User: What surface does this minibinder cover on its target, an alpha/beta hydrolase-fold protein from Bacillota?

Target: MDTLRFLTEQAIPSLKQQFDLLENIKIILGGYSLAGLFALWASTQTKLFYGVAAASPSVWFPGWMEFEQQHPIQAQHVYLSLGDKEEHTKNAVMAVVGDNIRALHSRLAERGTDCTLEWNSGGHFKDSDMRAAKAFRWMMEEHT

Starting binder: MKITEALKNGVRLYLESEAEKHPDLFVIIDRKKEIIILAFKKLSRKTLDEVFGTEDAKEYEVKN

This is the structural model for those sequences.
């Protein structure tokens, strides 16, 4: 909670002032793994974020899918991705990640959110830098 | 205020000073499209160049 309050009350206002950004600038929150889940969660708490770029988000986290159902993501643009080997893990808690991210994508699409689900080659730890960058590119480009 | 001072010294210094309380914050600003991306995931310069290209006149601030 302190991190979201920091973003909304301090970091974003200061960035807008220092770089002379427009008040209505489109604000995207992004992250990988647990930080990807944080970005999705943050968008359930405020309408501030135009979009969320969540690469390999930890949507297996217990209780997350039930929480989101009751506190819907408010961002109008959501990027989701997952490595195609991540759901084949022997960790039973994490193994639901594939089912959960597919269900989350379907919920968002049903709500009319502009969303995508991209599958990357490999497991959780492969190319996290490139995977996050692809998420940010999607947010910055027009979608057809 | 402390955040304002950190931002005057660059977003990198700010992220390092807040590492105990907040994960590193990476900021990309695209002034042309009027978009700001805030991310708790650091990207390398090599990755930024590969994905966004160096030929485009994109305006970023890359923070460690």
């Amino acid at each position: 909670m302190d991190t979201l309050r920091f973003l909304t009350e301090q970091a974003i206002p200061s960035l807008k002032q220092q770089f002379d950004l427009l008040e209505n600038i489109k604000i995207i929150l992004g992250g990988y793994s647990l930080a990807g889940l944080f970005a999705l969660w943050a968008s359930t708490q405020t309408k501030l974020f135009y979009g969320v770029a969540a690469a390999s988000p930890s949507v297996w986290f217990p209780g997350w899918m039930e929480f989101e159902q009751q506190h819907p993501i408010q961002a109008q643009h959501v990027y989701l991705s997952l490595g195609d080997k991540e759901e084949h893990t022997k960790n039973a808690v994490m193994a639901v990640v594939g089912d959960n991210i597919r269900a989350l994508h379907s919920r968002l699409a049903e709500r009319g959110t502009d969303c995508t689900l991209e599958w990357n080659s490999g497991g959780h730890f492969k190319d996290s830098d490139m995977r996050a960058a692809k998420a940010f590119r999607w947010m910055m480009e027009e979608h057809t | 205020m402390k955040i304002t001072e950190a931002l005057k010294n660059g977003v990198r210094l700010y992220l390092e000073s807040e590492a105990e309380k907040h994960p590193d914050l990476f900021v990309i600003i695209d002034r042309k499209k009027e978009i700001i991306i805030l991310a708790f995931k650091k990207l390398s310069r090599k990755t930024l160049d590969e994905v966004f290209g160096t030929e485009d006149a994109k305006e970023y601030e890359v923070k460690n």

Reply: It covers a largely hydrophobic surface. Binder residues 34 to 40 form backbone hydrogen bonds along the target strand from K26 to G30. Target L7, L15 and F19 lie on one side, and the helix bearing D129, F136 and M140 on the other. All structures and outcomes here come from computer prediction, not from experiment.

User: What is your verdict on a binder with T to V at position 4, E to S at 34 and L to F at 43?

Reply: Neutral; predicted binding is flat, so the start remains the running best. The ring at 43 keeps target D129, A133 and F136 and adds A132. Serine 34 loses target L22 but retains its backbone bond to K26. Position 4 makes no lasting contact.

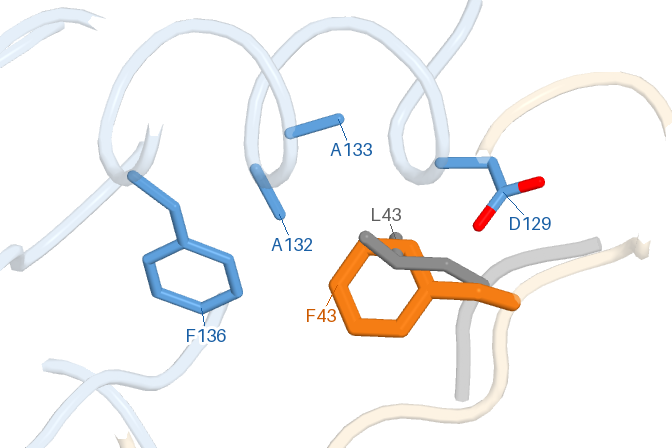
L to F at position 43 beside target D129, A132, A133 and F136, with the old side chain gray, the new orange and target residues blue. Here and below, any dashes link polar atoms that lie close in one sampled model; the text counts only contacts that most of the models share.

User: Keep or cut L to S at position 38 with A to V at 39?

Reply: Cut; predicted binding worsens sharply, and the mutant cannot be placed reliably. Binder L38 normally touches target I12, and A39 lies against G30 and F136. Serine may sacrifice hydrophobic contact, or valine may crowd the paired strands.

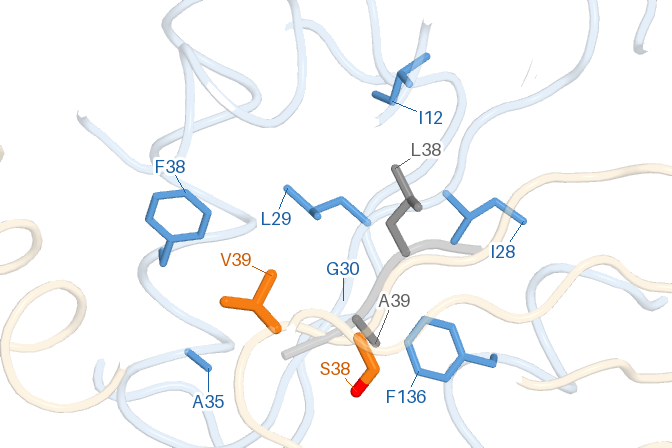
L to S at position 38 and A to V at 39, near target I12, G30 and F136.

User: Stronger or weaker with Y to F at position 14 and K to E at 41?

Reply: Weaker, by prediction. Glutamate 41 still touches target Y32 but loses the lysine's hydrogen bond to S128, and nearby target D129 may repel it. Position 14 stays off the interface, though an indirect effect is possible.

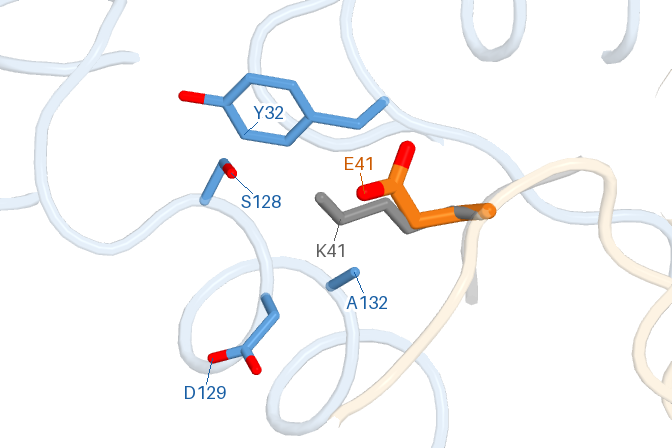
K to E at position 41, with target Y32, S128 and D129.

User: Would dropping I to D at position 35 with V to F at 51 mean missing a better binder?

Reply: No; predicted binding declines, leaving no dependable structure. Binder I35 covers target K26 and I28, where aspartate offers little hydrophobic surface. V51 sits against target M130, A133 and R137, where a ring may fit poorly.

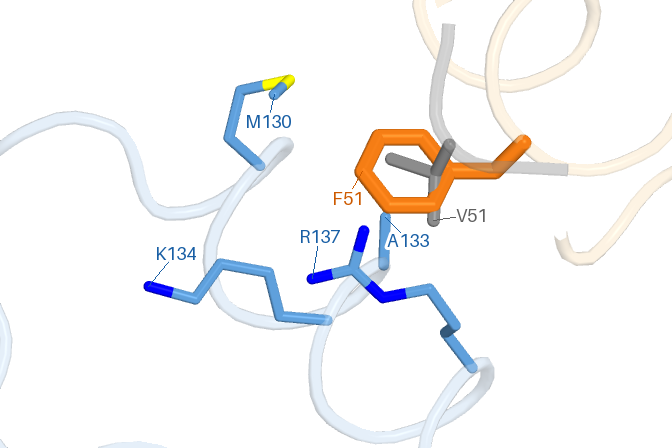
V to F at position 51, with target M130, A133 and R137.

User: Your verdict on R to H at position 31, I to W at 36 and A to M at 39?

Reply: Very unfavourable for predicted binding, and the placement becomes uncertain. Binder R31 normally bonds to the target F19 backbone, while I36 nestles among L15, I25 and I27. Extra bulk at 36 and 39 plausibly forces the strands apart.

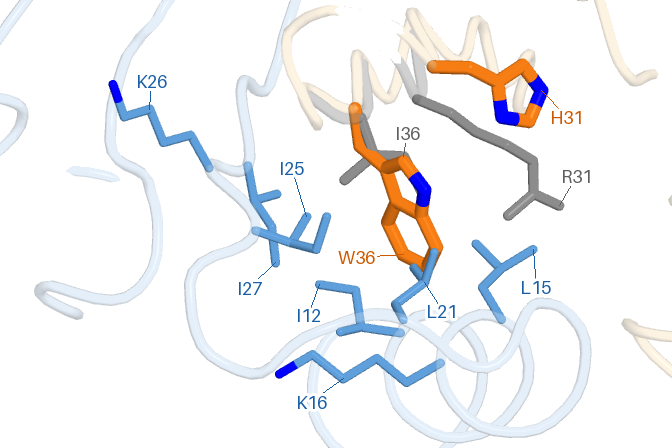
I to W at position 36 and R to H at 31, near target L15, L21, I25 and I27.

User: Your call on L to I at position 25 with L to R at 38?

Reply: Cut; computed binding falls steeply, with no trustworthy arrangement. Binder L25 touches target L7, and isoleucine preserves its chemistry. I suspect arginine more, since it brings charge to the hydrophobic site by target I12.

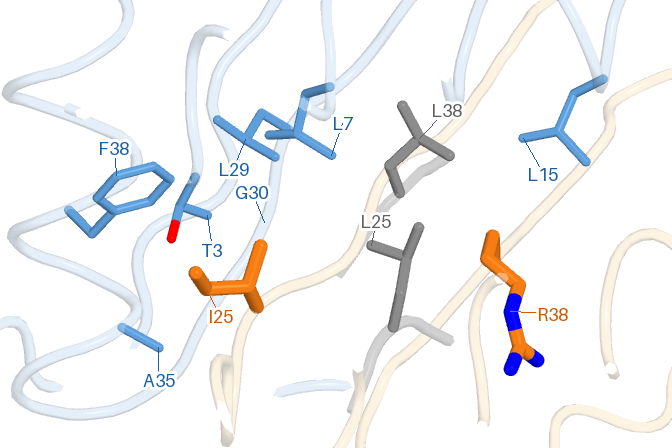
L to R at position 38 and L to I at 25, overlaid on the earlier design's pose near target L7, G30 and F38.

User: Stronger or weaker with P to E at position 23, R to K at 31 and A to E at 39?

Reply: Weaker in the model, which finds no convincing fit. Binder P23 has no regular contact, and lysine 31 conserves the charge beside target F19. Glutamate 39 is the likeliest problem, squeezing an acid against target G30 and F136.

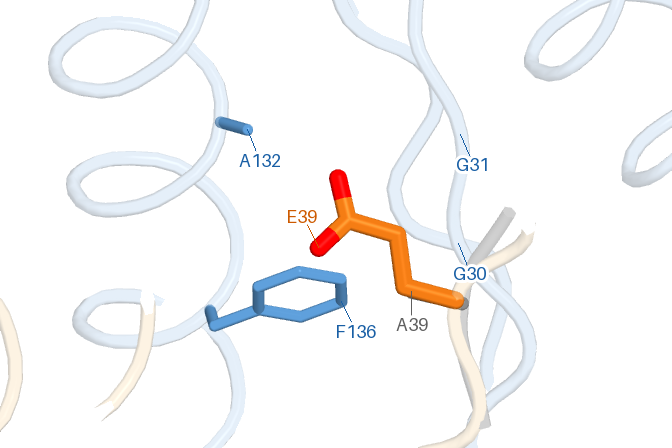
A to E at position 39, with target G30 and F136.

User: Do I miss anything by dropping R to N at position 31 with A to G at 39?

Reply: No; it is predicted to bind about equally, so the start stays. Asparagine lets go of target F19, and glycine only grazes G30 and F136. The binder shifts, perhaps compensating: its I3 reaches target F19, and its K33 trades a backbone bond at M140 for one at F19.

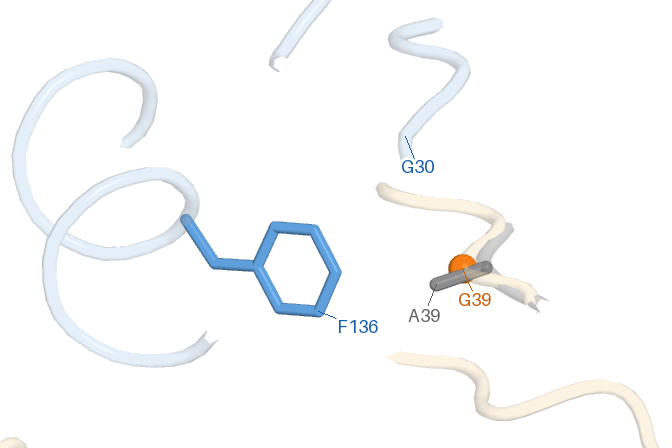
A to G at position 39, with target G30 and F136.

User: What about A to S at position 19, E to K at 34 and I to K at 35?

Reply: Very favourable; predicted binding rises greatly, making this the running best. Lysine 35 keeps target K26 and I28, adds Y50 and M140, and bonds to the backbone of M139 and E141. Its long stem can cover hydrophobic surface while its tip reaches carbonyls, a plausible though unisolated cause. Lysine 34 keeps the old contacts, and serine 19 makes no steady ones. Binder L13 and L15 also reach target F19.

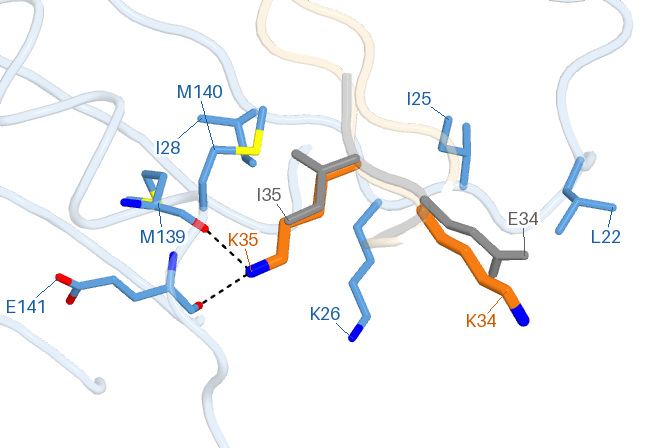
I to K at position 35 and E to K at 34, with target L22, K26, I28, M139 and E141.

User: On that background, keep or cut K to Y at position 41 with N to Q at 64?

Reply: Cut; predicted binding worsens. Tyrosine adds contacts with target Y32 and A132 and bonds to the S128 and D129 backbone, but forfeits the salt bridge that K41 makes with D129 in the running best. Positive charge may suit this spot better. Position 64 stays clear of the target.

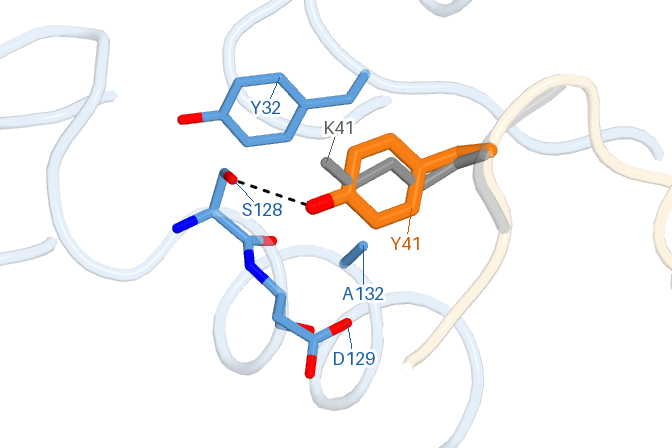
K to Y at position 41, with target Y32, S128, D129 and A132.

User: Stronger or weaker with I to F at position 37 and V to Q at 51?

Reply: Much weaker, as modelled. The ring at 37 keeps target I28, F136 and M140 and adds G30, A53 and M139, while glutamine 51 hydrogen-bonds to R137. Yet binder I28 and K33 lose their packing against target M140, suggesting that the added bulk displaces neighbours.

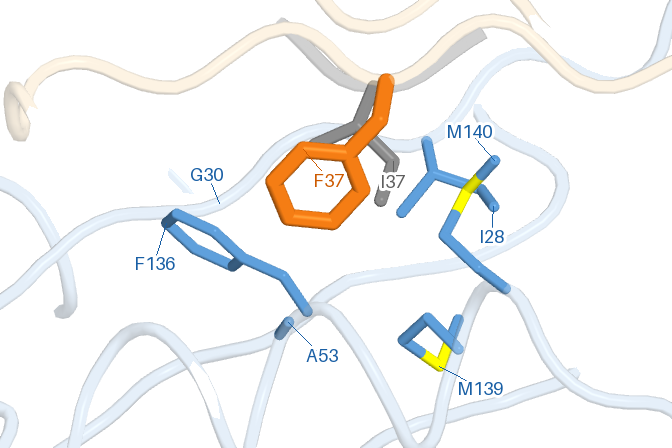
I to F at position 37, among target I28, G30, A53, F136, M139 and M140.

User: Would dropping S to V at position 17 with N to Q at 64 cost me a better binder?

Reply: Yes; it is predicted to bind far better and becomes the running best. Direct contacts explain little: valine 17 has no steady partner, and glutamine 64 only brushes target Q18. Valine may stabilise its own strand. Binder M1, S19 and L25 gain target A11, F6 and L7 respectively, while K41 loses its salt bridge, so that bridge appears dispensable.

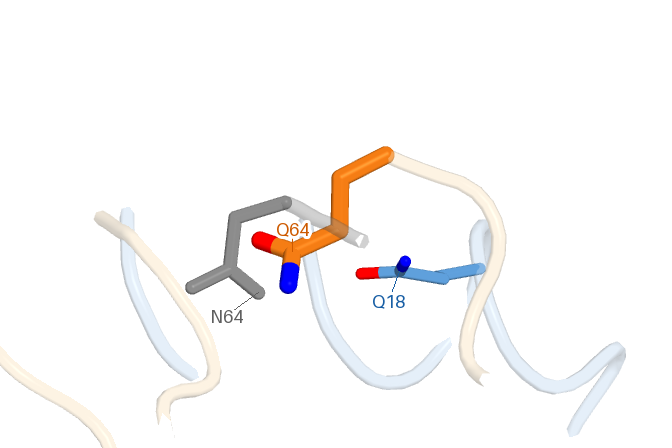
N to Q at position 64, beside target Q18.

User: Building on that, your verdict on L to Q at position 25, I to F at 28 and R to K at 31?

Reply: Strongly unfavourable for predicted binding. Glutamine 25 only skims target L7, and phenylalanine 28 keeps M140 but loses F136. Lysine 31 retains the backbone bond to target F19 but leans on L21 instead. Poorer hydrophobic packing is a likely cause.

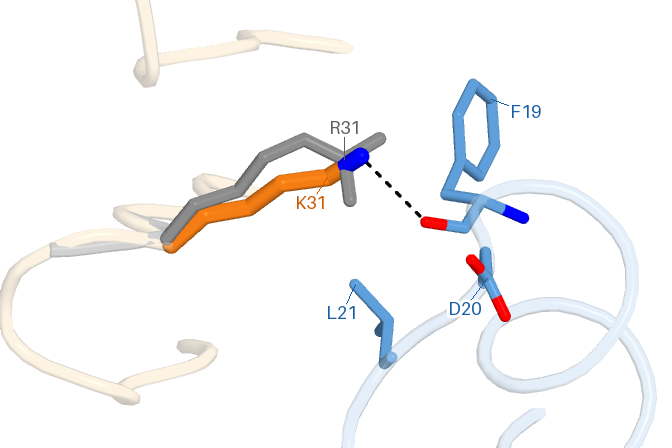
R to K at position 31, with target F19, D20 and L21.

User: Your call on T to V at position 47 with V to Y at 51?

Reply: Cut; expected binding is far worse. Valine 47 lacks the hydroxyl that bonds to target D129, and also loses M130. Tyrosine 51 adds target K134 to its contacts but may sit awkwardly against the helix.

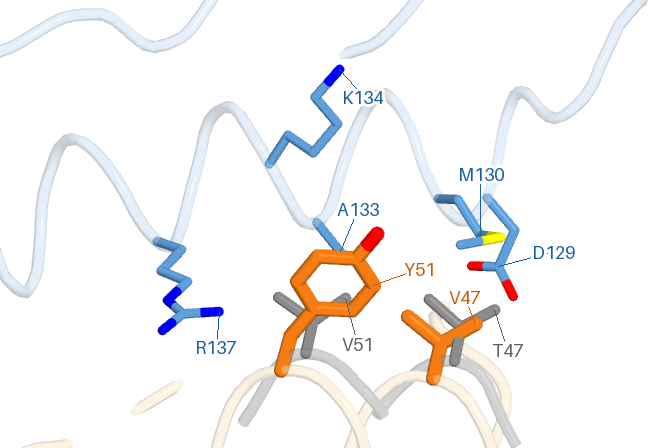
V to Y at position 51 and T to V at 47, with target D129, M130, K134 and R137.

User: Stronger or weaker with K to D at position 33 and L to Y at 43?

Reply: Far weaker in the prediction. Aspartate 33 loses the bond to the target M140 backbone. Tyrosine 43 leaves target D129, A133 and F136 and just grazes Y32. Phenylalanine is tolerated here in the starting background, so ring size alone seems an insufficient explanation.

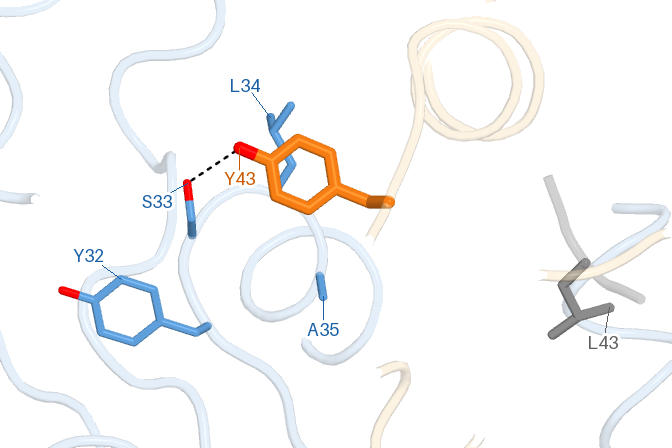
L to Y at position 43 near target Y32, with the old binder overlaid on the new pose.

User: Can I drop L to F at position 25, K to E at 34 and K to S at 42?

Reply: Drop it; predicted binding declines heavily. The ring at 25 exchanges target L7 for F6 and A11. Contacts at 34 are unchanged, and 42 still only brushes target D129. Losing L7 or positive charge could matter, but the contacts cannot settle which.

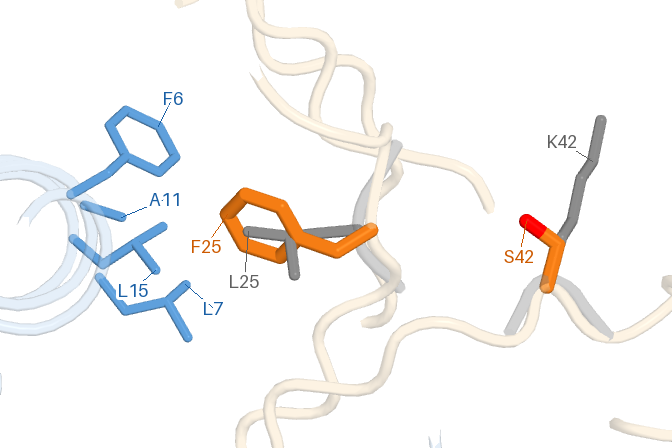
L to F at position 25 and K to S at 42, in a view showing target F6, L7, A11 and L15.

User: Your verdict on S to T at position 19 with L to M at 43?

Reply: Very unfavourable; computed binding goes down. Threonine 19 loosens contact with target F6, while methionine 43 keeps the leucine's partners and adds A132. Binder M1, E50 and V62 lose contacts, but the size of the fall is hard to explain.

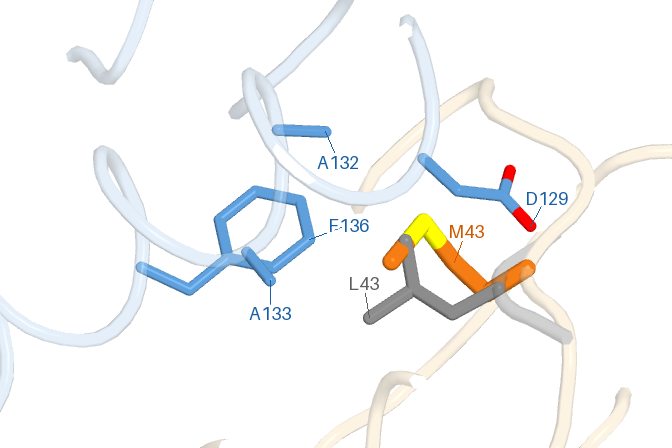
L to M at position 43, with target D129, A132, A133 and F136.

User: Keep or cut L to V at position 15, F to K at 40 and V to I at 51?

Reply: Cut; predicted binding worsens greatly. Positions 15 and 51 keep their partners, but lysine 40 abandons target T3, L7 and F38 for A35. Removing the ring from that largely hydrophobic patch probably hurts most.

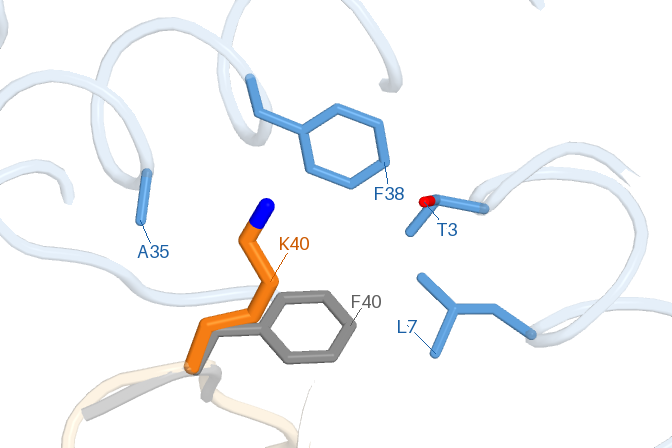
F to K at position 40, with target T3, L7, A35 and F38.

User: Which design is best overall, and what does this target want?

Reply: The best, predicted to bind far better than the start, carries S to V at position 17, A to S at 19, E to K at 34, I to K at 35 and N to Q at 64: MKITEALKNGVRLYLEVESEKHPDLFVIIDRKKKKIILAFKKLSRKTLDEVFGTEDAKEYEVKQ

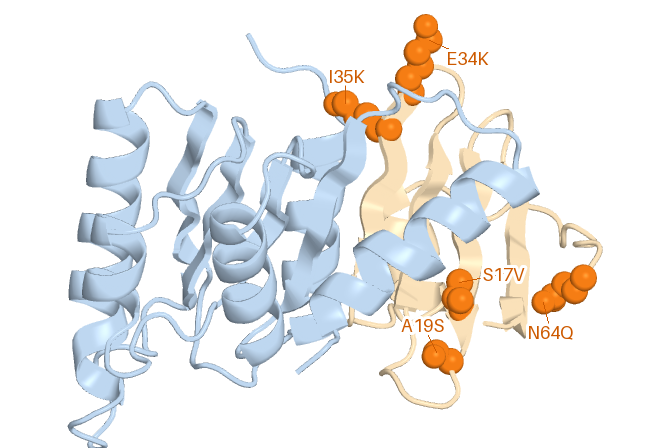
The final complex, with the target pale blue, the binder pale orange and side chains that differ from the start as orange spheres.

The predictions favour a binder strand paired with target K26 to G30, with aliphatic side chains at 36 to 38, a tiny one at 39 and phenylalanine at 40. Lysine suits binder position 35, reaching the backbone near target M139, and 41, beside S128 and D129. Binder L25, I28, L43 and V51 supply surrounding hydrophobic contacts, and T47 offers a hydroxyl to target D129.

Because the mutations come in groups, these preferences are inferences. The predictions argue against polar residues at binder position 38, extra bulk at 36, 37, 39 or 51, and acids at 33, 35 or 41.